Side-chain replacements in a minibinder against a cyanobacterial kinase

The site on this serine/threonine protein kinase from Cyanophyceae posed a mixed chemical problem. Its strands and loops set nonpolar side chains beside charged residues and exposed backbone, so a binder had to cover greasy surface without stranding polar groups away from water. All structures, and every gain or loss of binding, were computed rather than measured.

Target sequence: MVDCCRPNPPCVNFCRLDGHLLKGKGVITNPDNGQYYEVLGVLAEGGMSTTYLVYNYAMEKLCVLKEIDSELTSVAKARELFRREARILKSLNHQGIPQFYDFFASQNYYSLIMEMIYGESLQMLNPHDEKEAVHWMYQVAKILDYLHNLPQPVIHRDIKPSNLILRHNPREIVLIDFGAVKEVTQKPGTRIATAGFSSPEQKKGLSFIQSDFYAVGTTLIFLLTRKSPTKFFNPVLNRFVGLEAAGISPPLIEVINFLTQLDPNNRPQSAIALMDLFSQFLD

Starting minibinder, 69 residues: MSRRSLSSEERDRLYEKVKKELLEYLKKVSKSSSKIETFREAVKLVQRNYYLSEKQYVKLIRIIQDFLR

In silico complex, binder last:
């Protein structure tokens, strides 16, 4: 067994350089309430944070622990935005959003603990037909209705297939990743949130509730074609073309075109309006 | 065969099937493979196989963890 032999913080179970599981068990304790979390493994590494699978003994449940990356722990702004993500998630209560469990600081690391969603990513899962794809996006619209109508409205800004999980039981859509990266990157510039899915105004550092509806439209294109929406985007016309040849029905193409209008004011103006559009495809 | 309404006995049989598939996957993992990537892929394999109880998921995750030690 070969270790990379680099120093690791004493609270981790894994070598951060090569992913080697270190001998012994890492336990992360919330000093404020005594809850403790056994780290089982790394699920993902993002630009600002690392996501772990953990076990909470008091709850007897697997949880997800999101931790700000070590190179960002000394950056006060990054810590501030991570706290904001945790505060936002804590304020949310919806079946289609991971439940908040805990948030704390430990040795200059911030930990956000949340529900583990047992299901399949829409990045990997194919709908049987258009009706199923629309049914999934109808459920996303219900989640957006909740978010957009909070006393302090929340715009997700990163709706895409990989952030949508079809839960196994009940079989319902869960929207994940309310990440600090989206809120940190409101600054104008060439930030690439997700090529092919994000609205045009987001590339300019602007966000509206209609920005989430654009991403619902581009997500539908992917679900029904299994190709990046960029394959269908005509930059001269500023619209998607070739959708019928790719197998999408004309009535749904009209909905997609409405969702993906260049001007946010020409899109549906509420999630309820979006749900009404989708109901035409549902029995 | 409705997975939404599995009995305890049916769930246990599913657990044994998923455990077998997990062990077969782990046997084929190259020694040069990333342990992080192996853990993530093994967790995905376990999650794709459905209506297991929380205790059964924990058991499978510990098998992955023990393999990677």
């Amino acid at each position: 067994m070969v270790d990379c032999c680099r120093p690791n913080p004493p609270c981790v179970n894994f070598c951060r350089l090569d992913g080697h599981l270190l001998k012994g068990k890492g336990v992360i304790t919330n000093p404020d309430n005594g809850q403790y979390y056994e780290v089982l493994g790394v699920l993902a590494e993002g630009g600002m944070s690392t996501t772990y699978l953990v076990y909470n003994y008091a709850m007897e449940k697997l949880c997800v622990l999101k931790e700000i990356d070590s190179e960002l722990t000394s950056v006060a702004k990054a810590r501030e935005l991570f706290r904001r993500e945790a505060r936002i998630l804590k304020s949310l209560n919806h079946q289609g959003i991971p439940q908040f469990y805990d948030f704390f600081a430990s040795q200059n690391y911030y930990s956000l603990i949340m529900e583990m969603i047992y299901g399949e990513s829409l990045q990997m899962l194919n709908p049987h037909d258009e009706k199923e794809a629309v049914h999934w996006m109808y459920q996303v619209a219900k989640i957006l209705d909740y978010l957009h109508n909070l006393p302090q409205p929340v715009i997700h800004r990163d709706i895409k297939p990989s952030n949508l999980i079809l839960r196994h039981n009940p079989r319902e859509i869960v929207l994940i990743d309310f990440g600090a990266v989206k809120e940190v990157t409101q600054k104008p510039g060439t930030r690439i949130a997700t090529a092919g899915f994000s609205s045009p105004e987001q590339k300019k550092g602007l966000s509206f509730i209609q920005s989430d509806f654009y991403a619902v439209g581009t997500t539908l294109i992917f679900l029904l074609t299994r190709k990046s929406p960029t394959k269908f985007f005509n930059p001269v016309l500023n619209r998607f073309v070739g959708l019928e040849a790719a197998g999408i029905s004309p009535p749904l193409i009209e909905v997609i075109n409405f969702l993906t209008q260049l001007d946010p004011n020409n899109r549906p103006q509420s999630a309820i309006a979006l749900m009404d559009l989708f109901s035409q495809f549902l029995d | 065969m409705s997975r939404r309404s599995l009995s305890s006995e049916e769930r246990d049989r599913l657990y044994e099937k998923v455990k077998k598939e997990l062990l077969e996957y782990l046997k084929k993992v190259s020694k040069s493979s990333s342990k992080i990537e192996t853990f993530r892929e093994a967790v995905k394999l376990v999650q794709r196989n459905y209506y297991l109880s929380e205790k059964q998921y924990v058991k499978l995750i510990r098998i992955i963890q023990d393999f990677l030690r």

The binder met the target through its second and third helices and the loop between them. Each variant was made from the best design so far, called the template.

Introducing Tyr51 to His, Tyr57 to Gln and Gln65 to Ile was predicted to lower binding. In the connecting loop, Tyr51 had rested against target His168 and Asn169, whereas histidine found no lasting partner. On the third helix, Gln57 still met target Tyr118, and Ile65 still met target Leu40. Binder Gln47 lost its backbone hydrogen bond to target His168, so a looser hold on that target loop may have contributed.

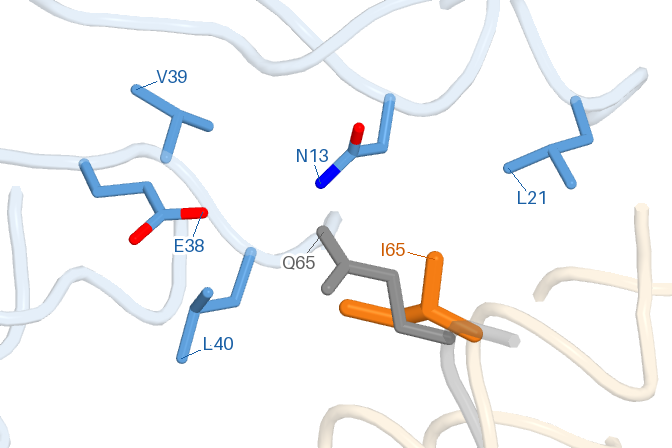
Gln65 to Ile near target Val39 and Leu40, with the old side chain gray, the new one orange and target residues blue. These views use one predicted model apiece and draw its polar contacts as dashes; the text counts only contacts that most of the models share.

After Tyr51 to Phe and Val58 to Leu, the binder was modelled to hold the target more tightly than the template did. Phe51 also lost the loop contacts. On the third helix, Val58 had touched target Tyr55 and Leu62; the longer leucine kept Tyr55 and reached Leu40 instead. Binder Tyr57 picked up target Leu62, and binder Gln65 gained a hydrogen bond to the target Leu40 backbone. Better coverage of this nonpolar patch seemed the likely benefit, and both replacements entered the template.

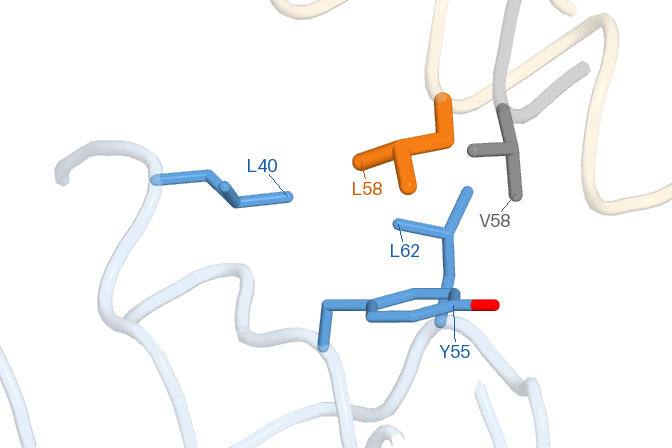
Val58 to Leu among target Leu40, Tyr55 and Leu62.

With Arg40 to Tyr and Leu58 to Ile, the computed interaction was strongly disfavoured. On the second helix, Arg40 had only grazed target Leu43 and Ala44, and tyrosine settled against Leu43. Ile58 exchanged target Leu40 for Leu62, returning to the valine pattern. Branching next to the backbone may have suited this position poorly, though removing the arginine could also have mattered.

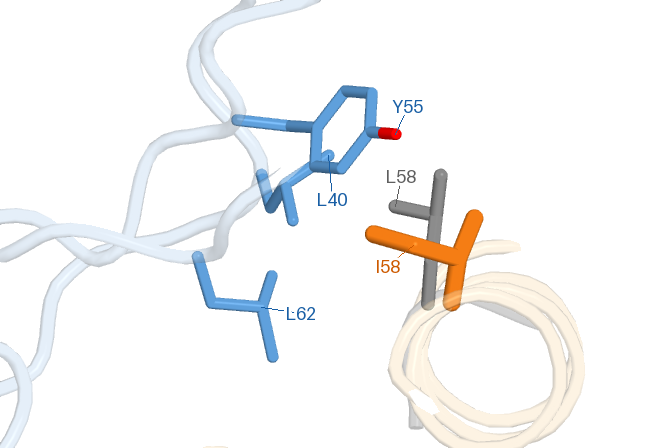
Leu58 to Ile beside target Leu40, Tyr55 and Leu62.

Introducing Ile36 to Ser, Tyr50 to Asp and Leu58 to Val lowered predicted binding. On the second helix, Ile36 had lain against target Val42, which the small serine scarcely reached. Asp50 kept target His168 but lost Asn169, and Val58 gave up target Leu40 for Leu62. Each replacement removed nonpolar surface, a plausible shared cause.

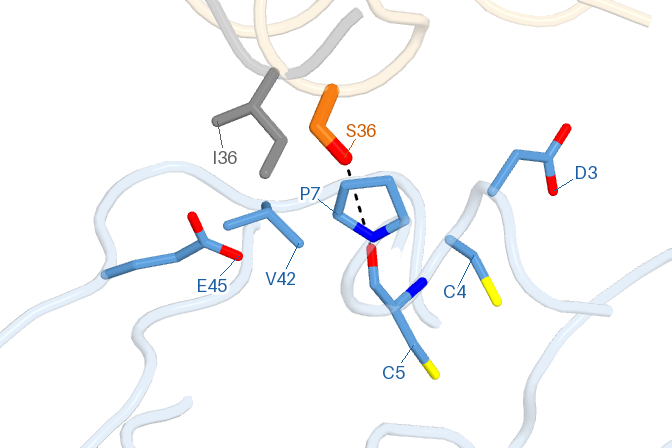
Ile36 to Ser near target Asp3, Val42 and Glu45.

After Ile36 to Val, Leu58 to Met and Ile61 to Tyr, the binder was expected to hold on far more loosely than the template. All three positions kept their partners, while Val36 added target Leu17 and Tyr61 added target Leu62. The contacts did not explain the loss, although a bulky phenol might have fitted awkwardly where isoleucine had met target Leu40 and Leu53.

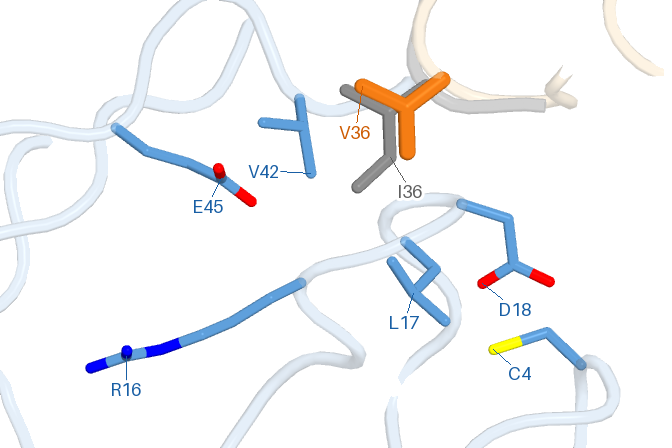
Ile36 to Val near target Leu17 and Val42.

In the variant with Arg3 to Val, Arg40 to Leu and Lys55 to Glu, interaction was predicted to be heavily disfavoured, and the binder could not be placed reliably. The original residues had only brushed the target: Arg3 at Asn169, Arg40 at Leu43 and Ala44, and Lys55 at Glu60. Losing three positive charges and adding a negative one may have been costly at a site bearing several glutamates.

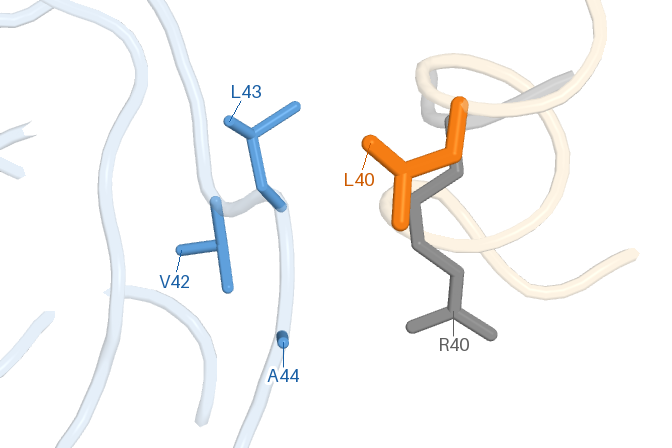
Arg40 to Leu, laid onto the template's pose, beside target Val42, Leu43 and Ala44.

Introducing Ile36 to Glu and Glu54 to Asp sharply lowered computed binding. Glu36 gave up the nonpolar contact with target Val42 and sat near the like charge of target Glu45. On the third helix, the shorter Asp54 preserved the hydrogen bonds to target Tyr118 and the Leu62 backbone. Repulsion at position 36 was therefore the more evident explanation, though it was not tested alone.

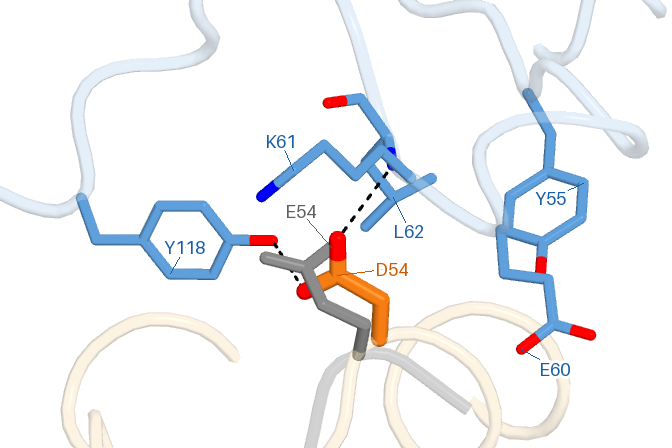
Glu54 to Asp beside target Lys61, Leu62 and Tyr118.

After Arg40 to Lys and Gln65 to Asp, the modelled hold was much looser than the template's, and the binder sat differently. Lys40 formed a salt bridge with target Glu38. Gln65 had touched target Leu40 and hydrogen bonded to its backbone, whereas Asp65 lay against target Leu62 and bonded to Tyr118. The new polar pairings apparently failed to compensate for the arrangement they displaced.

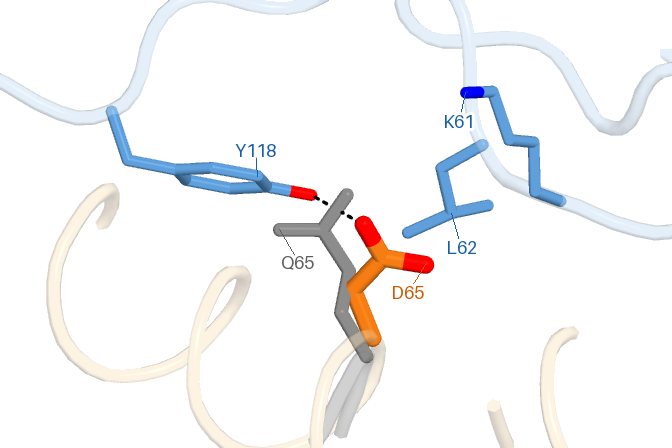
Gln65 to Asp near target Lys61, Leu62 and Tyr118, with the old binder laid onto the new pose.

With Ile61 to Leu and Arg62 to His, both on the third helix, the predicted interaction was disfavoured. Leu61 retained target Leu40 and Leu53 and added Leu62. Binder Arg62 had made a salt bridge to target Glu38 and a hydrogen bond to target Tyr57; the shorter, mostly neutral histidine touched and hydrogen bonded to Glu38 alone. The lost charge pair probably outweighed the added packing.

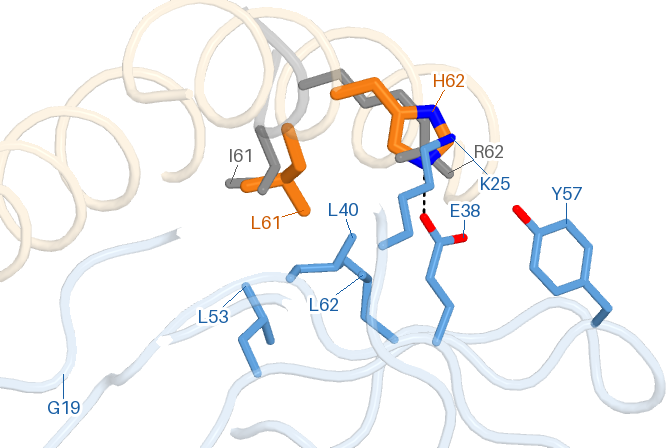
Arg62 to His and Ile61 to Leu near target Glu38, Leu40, Leu53 and Tyr57.

Introducing Leu45 to Phe, Tyr50 to Pro and Tyr57 to Arg was predicted to raise binding, and this variant became the template. Position 45, on the second helix, had no stable target contact before or after. Pro50 kept target His168 and Asn169, and Arg57 kept target Leu62 and Tyr118. Elsewhere, binder Arg3 gained target Pro170, binder Val43 gained target Leu43, and binder Gln47 shifted from target Tyr118 to Met116. Proline may have stiffened the loop, but the contacts singled out no replacement.

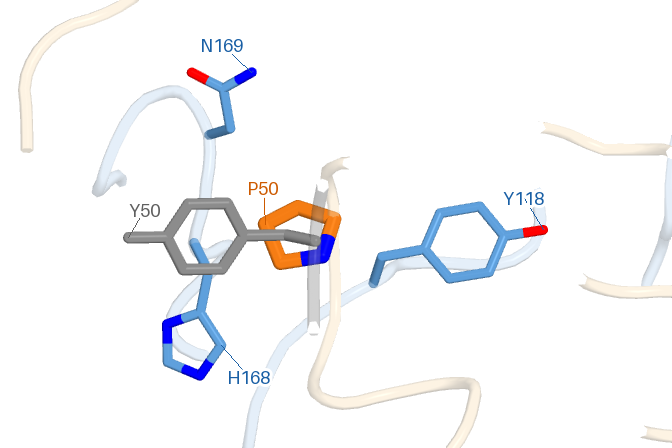
Tyr50 to Pro near target Tyr118, His168 and Asn169.

After Arg3 to His, Ile36 to Tyr and Glu54 to Tyr, the expected hold was far looser than the new template's, with no dependable bound arrangement. Arg3 had touched target Pro170, and Ile36 target Asp18, Gly19 and Val42. Glu54 had hydrogen bonded to target Tyr118 and the Leu62 backbone, a double role that a bulky tyrosine seemed unlikely to fill.

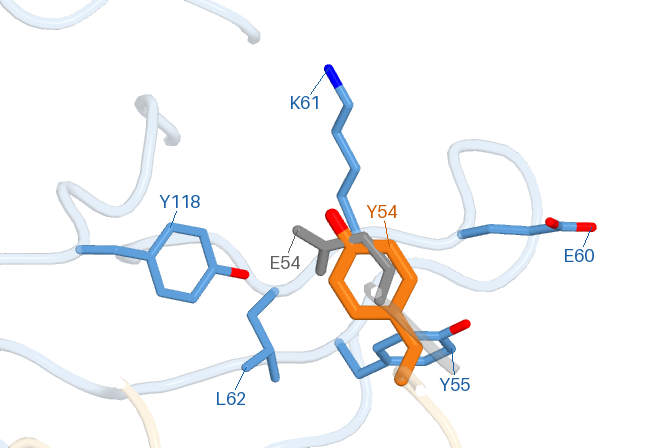
Glu54 to Tyr beside target Lys61, Leu62 and Tyr118.

With Ser2 to Asp, Ile36 to Gln and Ile61 to Val, the computed interaction was essentially unaffected, and the template was retained. Position 2 stayed peripheral, skimming target Pro170 instead of Asn169. Gln36 lost target Asp18 and Gly19 but kept Val42, and Val61 still reached target Leu40 and Leu53. Glutamine resembles glutamate without the charge, which supported the earlier suspicion of repulsion at position 36.

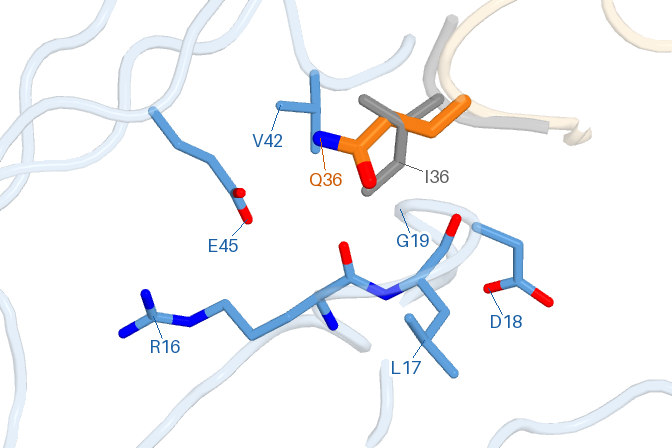
Ile36 to Gln near target Asp18, Gly19, Val42 and Glu45.

Introducing Val46 to Ala and Leu58 to Gln greatly lowered predicted binding and left the binder's placement uncertain. Val46, on the second helix, had made only glancing contact with target Tyr118, while Leu58 had covered target Leu40 and Tyr55. Burying an amide there was probably costly, and alanine may also have weakened the binder's own packing.

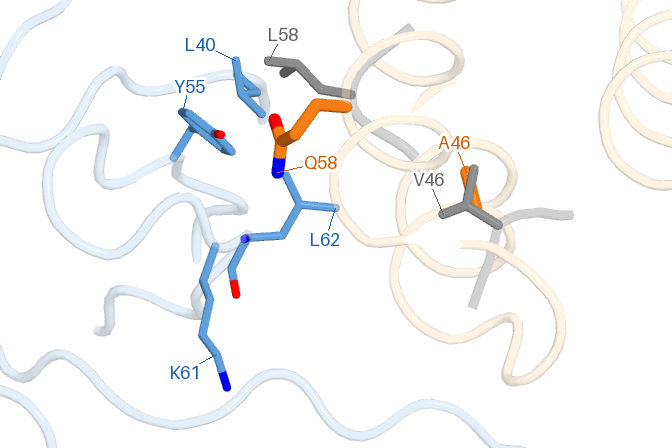
Leu58 to Gln and Val46 to Ala, laid onto the template's pose, with target Leu40, Tyr55 and Leu62.

After Phe39 to Tyr, Arg40 to Tyr and Gln65 to Tyr, the binder was modelled to hold on much more loosely than the template, and no trustworthy complex emerged. On the second helix, Phe39 had spanned target Leu40, Gly41, Val42 and Leu53, where an added hydroxyl may have lacked room or a partner. The contacts of Arg40 with target Leu43 and of Gln65 with the target Leu40 backbone were also at stake.

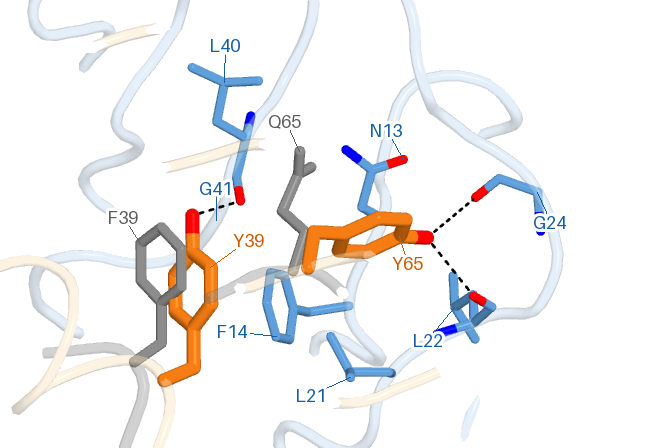
Phe39 to Tyr and Gln65 to Tyr near target Phe14, Leu21, Leu40 and Gly41.

In the variant with Arg3 to Trp, Phe51 to Tyr and Leu58 to Glu, the predicted interaction was strongly disfavoured, again without a reliable placement. In the template, Arg3 had met target Pro170, and Phe51 target Asn169. Tyrosine had already been accommodated at position 51 in the starting design, so suspicion fell chiefly on a carboxylate replacing leucine against target Leu40 and Tyr55.

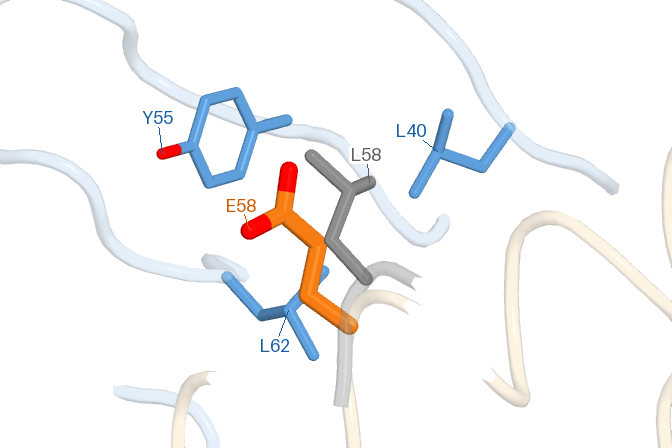
Leu58 to Glu beside target Leu40, Tyr55 and Leu62.

The best design carried Leu45 to Phe, Tyr50 to Pro, Tyr51 to Phe, Tyr57 to Arg and Val58 to Leu. It was predicted to bind far better than the starting design, with a confidently modelled interface.

Final sequence: MSRRSLSSEERDRLYEKVKKELLEYLKKVSKSSSKIETFREAVKFVQRNPFLSEKQRLKLIRIIQDFLR

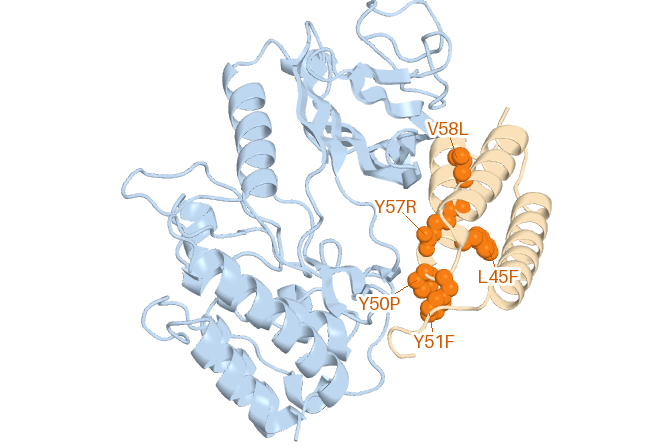
The final complex, with the target pale blue, the binder pale orange and side chains that differ from the start as orange spheres.

Overall, the predictions favoured a closely fitted nonpolar centre over target Leu40, Val42, Leu53 and Tyr55. The binder supplied it with phenylalanine at 39, valine at 43, leucine at 58 and a compact branched residue, isoleucine or valine, at 61. Binder position 36 suited isoleucine and tolerated neutral glutamine, while binder Pro50 and Phe51 lay against the target loop around Asn169.

Around that centre, the favoured designs kept long polar side chains with specific target partners: binder Glu54 with Tyr118 and the Leu62 backbone, binder Arg62 with Glu38, and binder Gln65 with the Leu40 backbone. In the final model, binder Gln47 also bonded to the target backbone at Ile117 and Gly119, and binder Arg48 paired with target Glu120.

The predictions went against variants with polar residues at binder position 58, tyrosine at 36, 39, 40, 54, 61 or 65, an acid near target Glu45, or fewer arginines at the rim. Because replacements always came in groups, these preferences remained inferences for any single position.